Student: Which surface does this 80-residue minibinder cover on its target, a DUF2255 family protein from Actinomycetes?

Target: MLVPGGHATTIGDMTWTADEVGLIGAAGELEIAVRRTDGSLRRWVPIWVVVVGPQVYVRSWYRRDTGWFGQVLRTSRAAIRVPGLQADVAVSDVGVSMRAEVDAAYTSKYGPAGAESMVTDAAAATTLRLSRVAL

Starting binder: QEEEEEEEEEEEIRDRIEYLFDRLENPPHNPEEIIIEIMELIKKLSAESKRRYIDELAALIREKYGDEFKDILRELEAMR

A model of the two together, with the target as the first chain:
Amino acid sequence: MLVPGGHATTIGDMTWTADEVGLIGAAGELEIAVRRTDGSLRRWVPIWVVVVGPQVYVRSWYRRDTGWFGQVLRTSRAAIRVPGLQADVAVSDVGVSMRAEVDAAYTSKYGPAGAESMVTDAAAATTLRLSRVAL
Amino acid sequence: QEEEEEEEEEEEIRDRIEYLFDRLENPPHNPEEIIIEIMELIKKLSAESKRRYIDELAALIREKYGDEFKDILRELEAMR
Repeated sequence: MLVPGGHATTIGDMTWTADEVGLIGAAGELEIAVRRTDGSLRRWVPIWVVVVGPQVYVRSWYRRDTGWFGQVLRTSRAAIRVPGLQADVAVSDVGVSMRAEVDAAYTSKYGPAGAESMVTDAAAATTLRLSRVAL
Repeated sequence: QEEEEEEEEEEEIRDRIEYLFDRLENPPHNPEEIIIEIMELIKKLSAESKRRYIDELAALIREKYGDEFKDILRELEAMR
């Protein structure tokens, strides 16, 4: 089966297109706005972002329960924007499951010295995966 | 009416402080400028909010910058 009502489509967790990954990977910073439970967006906050294949990851340099990181862990929803792209996203706490690959992406994108504080044990534990939200 | 306007002003100040803290949650290019702006905004808050944000800023500085901003840490303690 097949086309109508296809069982392969999963709502809320979609792969980024190659063009989208290109825009996100090229941006020095991504802006994130955590979505509240009432559907409104919090303030836009610039953060670092890396890509690994078709996947998008962010981390927190300094974890705060009341900041963007703590807020997004509670709602698992946000909007993001970079030049040329704004999208709604679901946020998955992936912790250290992809650490080697994500550390390498930070080091490659921001340089070894620049990324040093983002590849510590503490930073790696804050790794979030951002997925497109369909519908 | 005057209380309502002061409450709205303080909420705007807290909102700006939270944004600046969010900027410090990623490696900022100019952390001293952001830290100084947070300190100046904290001075405008009620005593309880002021103490809370002083403690949060001092904790961040100690963890991420250490002695680089020790004069600022002294000023934060004096403001407490």

Tutor: It covers a patch made mostly of loops and a short strand, where the target's aromatic Trp48, Trp61, Tyr62 and Trp68 accompany positively charged Arg43 and Arg64. Every structure here is computed, and every statement about binding rests on prediction rather than measurement.

Student: What do Glu25Leu, Leu60Met and Lys64Val do to the binder?

Tutor: The design underperforms the start in silico. Glu25 originally pairs with target Arg64, Lys64 hydrogen-bonds to target Trp61, and Leu60 rests on target Tyr62. The new side chains cannot make polar bonds, but without a reliable pose, the cause is unclear.

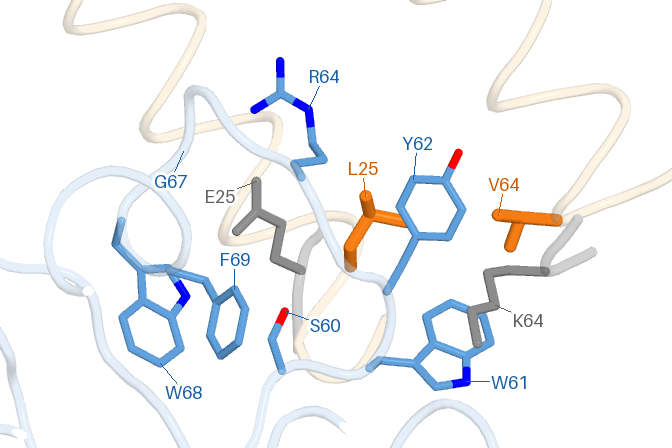
Glu25Leu and Lys64Val are shown near target Trp61, Tyr62 and Arg64, with old side chains gray, new ones orange and target residues blue. Here and below, any dashes link polar atoms that lie close in one sampled model; the text counts only contacts that most of the models share.

Student: What about Glu25Gly, Asn26Gln and Glu48Lys?

Tutor: Predicted affinity is higher, making this the best design so far. Gly25 gives up glutamate's contacts but keeps a backbone bond to target Trp61. The longer Gln26 hydrogen-bonds to the target's Glu29 and Trp48 backbone instead of its Pro46 backbone. Binder Lys48 makes no lasting contact. All three carry forward, their separate contributions unknown.

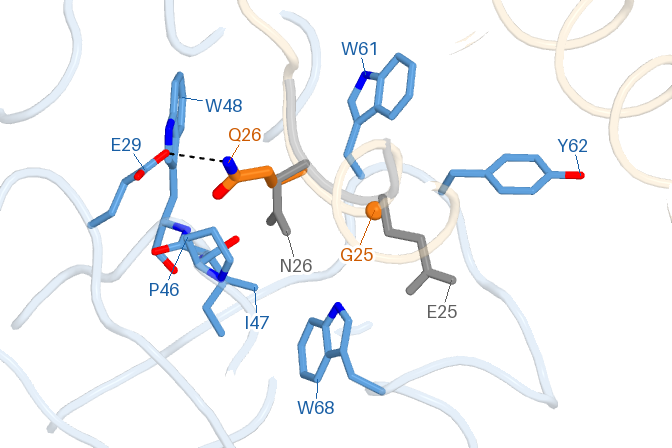
Asn26Gln and Glu25Gly appear with target Glu29, Trp48 and Trp61.

Student: And adding Leu24Trp in the first helix?

Tutor: The predicted effect is negative. Tryptophan lies against target Trp61, which leucine only grazes, but binder Pro27 loses that same partner and other packing disappears. The bulk may disturb its neighbours.

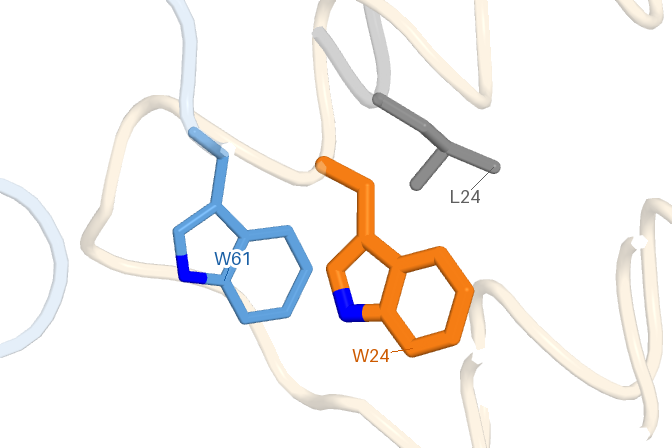
Leu24Trp is shown beside target Trp61.

Student: How do Asp15Gln, Gln26Tyr and Pro27Phe fare?

Tutor: Predicted binding is essentially unchanged, so none is kept. In a shifted pose, Gln15 hydrogen-bonds to target Arg43 without aspartate's salt bridge, and Tyr26 adds packing on target Trp48 and Met118. Phe27 leaves proline's partners for target Ala113 and Gly114. Gains and losses may cancel.

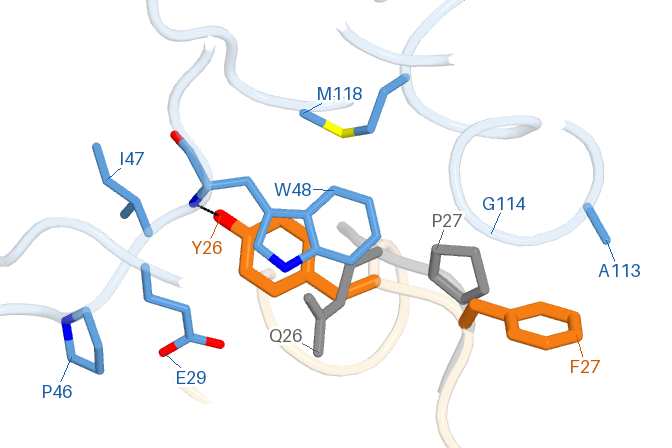
Gln26Tyr and Pro27Phe are overlaid near target Trp48, Ala113 and Met118.

Student: What happens with Glu18Gln, Phe21Tyr and Lys64Glu?

Tutor: Predicted affinity is far lower, and the binder's placement is uncertain. Removing Glu18's charge, which pairs with target Arg64, may matter, as may altering Phe21 against that arginine or Lys64 against target Trp61 and Tyr62.

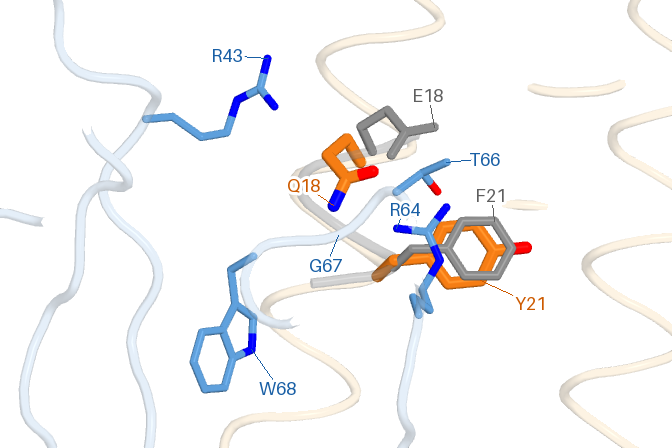
Glu18Gln and Phe21Tyr are laid onto the earlier pose near target Arg43 and Arg64.

Student: And Gly25Ser alone?

Tutor: Predicted binding is greatly improved, and this becomes the best design so far. At the first helix's end, serine keeps the backbone bond to target Trp61 while touching and hydrogen-bonding to target Trp68. Binder Asp22 also regains its starting salt bridge to target Arg43. A small hydroxyl-bearing side chain seems to fit this spot closely.

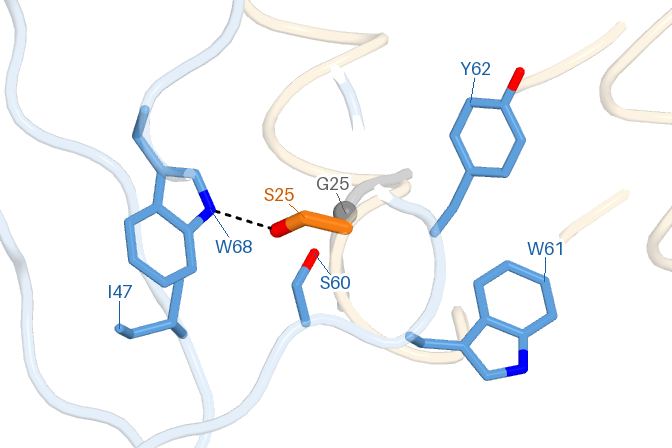
Gly25Ser appears with target Trp61 and Trp68.

Student: What does Asp22Glu do, one helical turn earlier?

Tutor: It underperforms the best design so far in silico. Glutamate retains the contacts with target Val45, Gly67 and Trp68, but target Arg43 pairs with binder Asp15 instead. The charge is the same, so length probably matters.

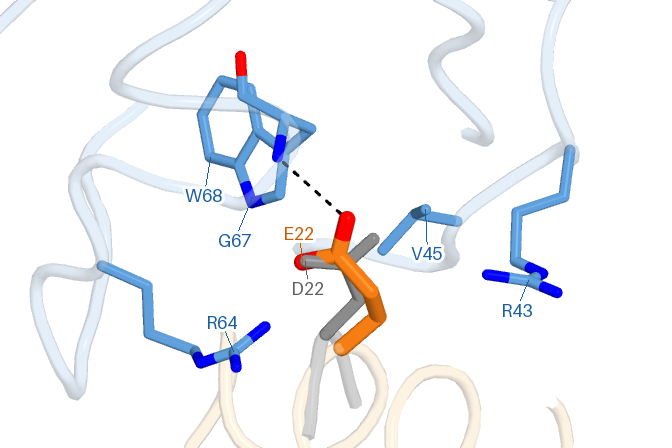
Asp22Glu is drawn with target Arg43, Val45 and Trp68.

Student: What about Phe21Tyr by itself?

Tutor: Predicted affinity is lower. Either ring rests on target Arg64, while binder Arg23 loses touch with target Pro46. The contacts do not clearly explain the hydroxyl's cost.

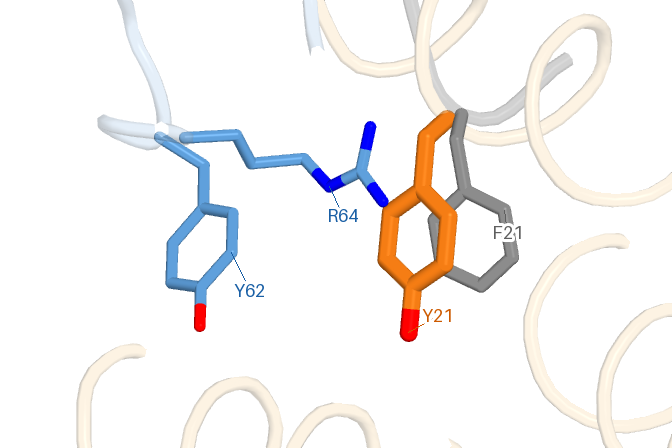
Phe21Tyr is shown near target Tyr62 and Arg64.

Student: And Asp22Val?

Tutor: The predicted effect is strongly negative. Valine keeps only the packing on target Val45, losing the salt bridge and hydrogen bond. The binder shifts, and its Ser25 loses its bonds to target Trp61 and Trp68, suggesting that aspartate positions the helix.

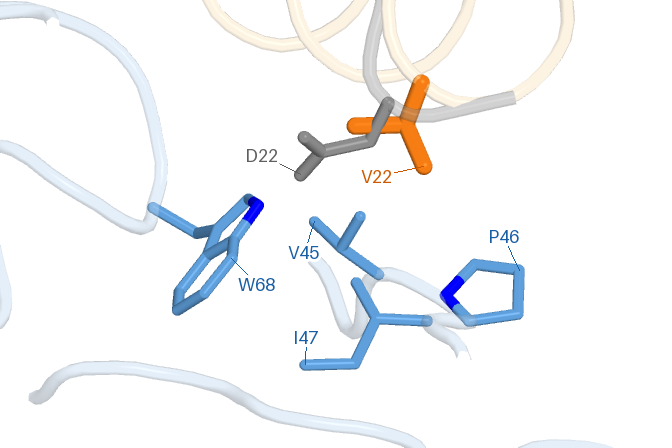
Asp22Val is overlaid near target Val45 and Trp68.

Student: How do Phe21Glu, Gln26Trp and Leu60Tyr compare?

Tutor: Predicted binding is sharply reduced, with no dependable pose. Tryptophan lacks the amide of Gln26, which by now bonds to the target backbone at Trp48 and Arg59. Packing on target Arg64 and Tyr62 could also suffer from the other two substitutions.

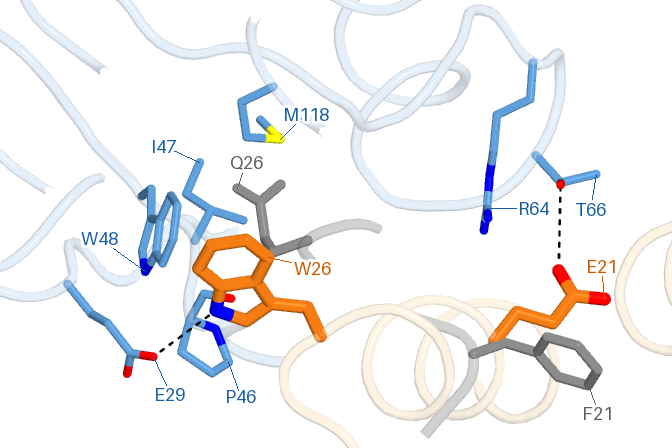
Gln26Trp and Phe21Glu appear with target Ile47, Trp48 and Arg64.

Student: What follows from Glu18His, Asp22Leu and Leu60Phe?

Tutor: This design underperforms badly in silico and cannot be placed reliably. It removes acids that pair with target Arg64 and Arg43, a plausible cause, though the larger side chain facing target Tyr62 may contribute.

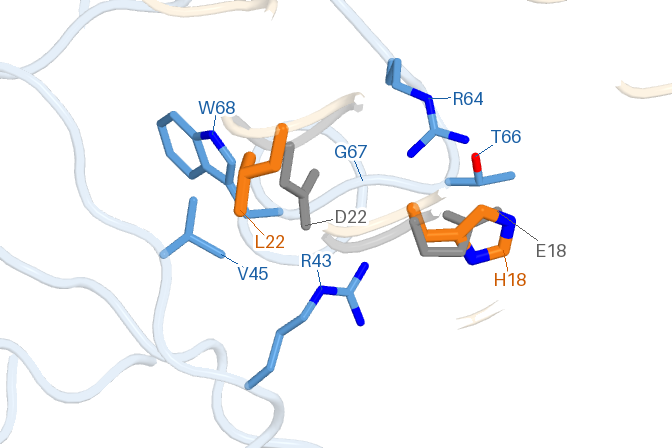
Asp22Leu and Glu18His are laid onto the earlier pose near target Arg43 and Arg64.

Student: And Tyr65Gln in the third helix?

Tutor: Predicted binding is reduced. Tyrosine lies against target Trp61, whereas glutamine finds no steady partner, so the aromatic contact appears useful.

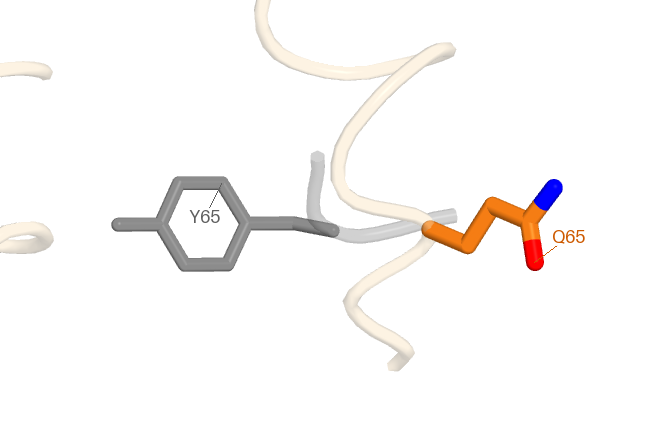
Tyr65Gln is shown with the old binder laid onto the new pose.

Student: What does Asp22Gln give?

Tutor: Much lower predicted affinity. Glutamine touches target Val45 and Ile47 and hydrogen-bonds to target Trp68, but cannot form aspartate's salt bridge. As with valine, the binder shifts and its Ser25 bonds break. Polarity alone seems insufficient.

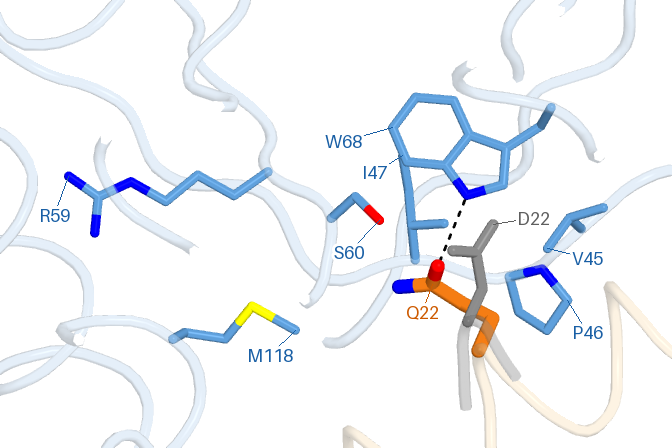
Asp22Gln is overlaid near target Val45, Ile47 and Trp68.

Student: How about Glu18Ile, Pro27Ile and Glu56Val?

Tutor: The predicted effect is severely negative, and no trustworthy pose emerges. Both glutamates pair with target Arg64, which hydrophobic replacements cannot do. Losing proline's fit among target Trp48, Trp61 and Met118 may also hurt.

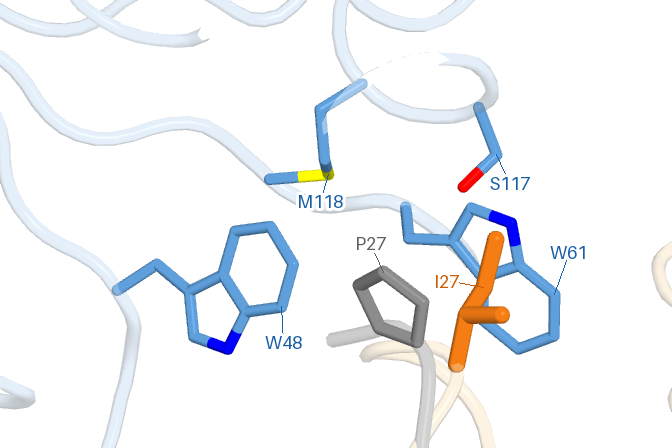
Pro27Ile is laid onto the earlier pose near target Trp48, Trp61 and Met118.

Student: And Leu24Gln?

Tutor: Predicted affinity is about the same, so leucine stays. Glutamine sits more fully against target Trp61 and Tyr62 and gains a backbone bond to the latter. Binder Gln26 and Glu63 lose contacts, however, perhaps offsetting this.

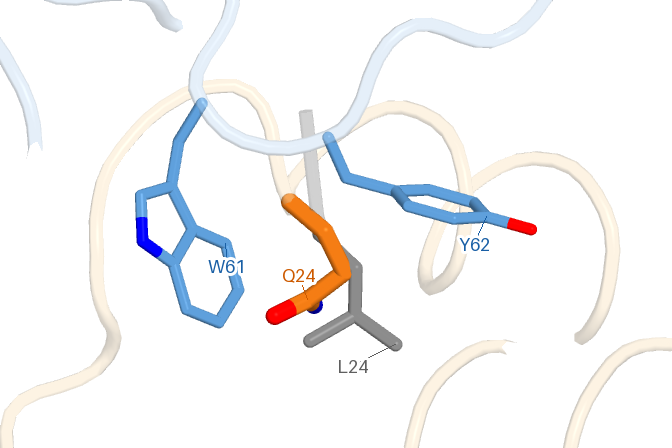
Leu24Gln is drawn beside target Trp61 and Tyr62.

Student: What do Ser25Glu, Gln26Ser and Leu60Tyr do?

Tutor: Predicted binding is greatly reduced. Glu25 pairs with target Arg63 but loses serine's hydrogen bonds to target Trp61 and Trp68. Ser26 no longer reaches target Ile47 or Arg59, while Tyr60 adds packing on target Trp61. The new contacts apparently fail to compensate.

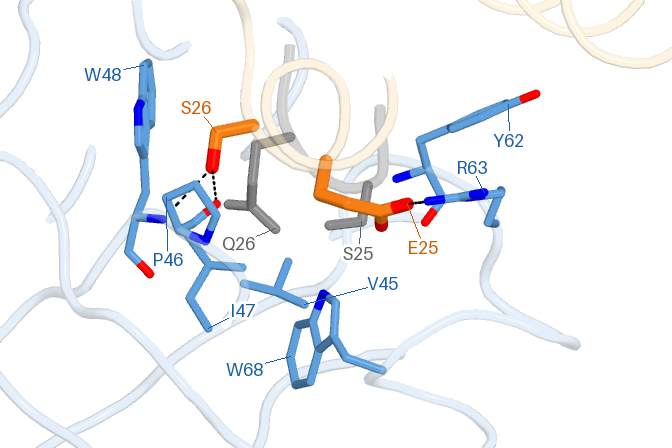
Ser25Glu and Gln26Ser appear with target Trp48, Arg63 and Trp68.

Student: Which design is best overall?

Tutor: The one carrying Glu25Ser, Asn26Gln and Glu48Lys relative to the start, which it far outperforms in silico, with a confidently predicted interface.

Final binder: QEEEEEEEEEEEIRDRIEYLFDRLSQPPHNPEEIIIEIMELIKKLSAKSKRRYIDELAALIREKYGDEFKDILRELEAMR

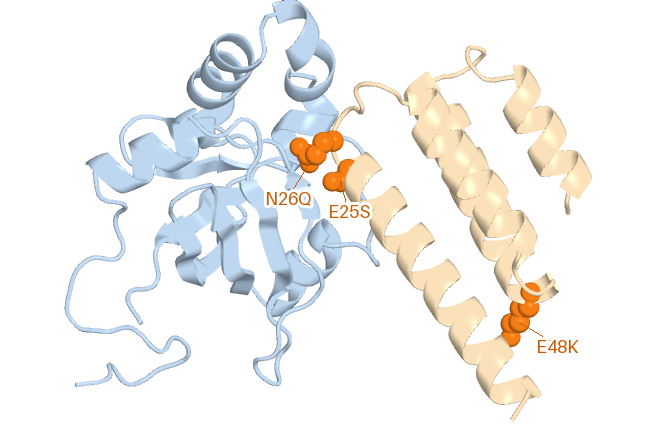
The whole complex shows the target in pale blue and the binder in pale orange, with substituted side chains as orange spheres.

Student: So what does this target want from a binder?

Tutor: The predictions favor short polar side chains near the first helix's end: Ser25 bonding to target Trp61 and Trp68, and Asp22 linking target Arg43 and Trp68. Single substitutions also support Phe21 against target Arg64 and Tyr65 against target Trp61.

Less directly, combined substitutions favor acidic Glu18 and Glu56 around target Arg64, the Gln26 amide against the target backbone, and Pro27, Leu60 and Lys64 against the target's aromatic rings. On the binder, the predictions argue against lengthening or neutralizing Asp22, placing tryptophan at position 24, or stripping away the acids that meet the target's arginines.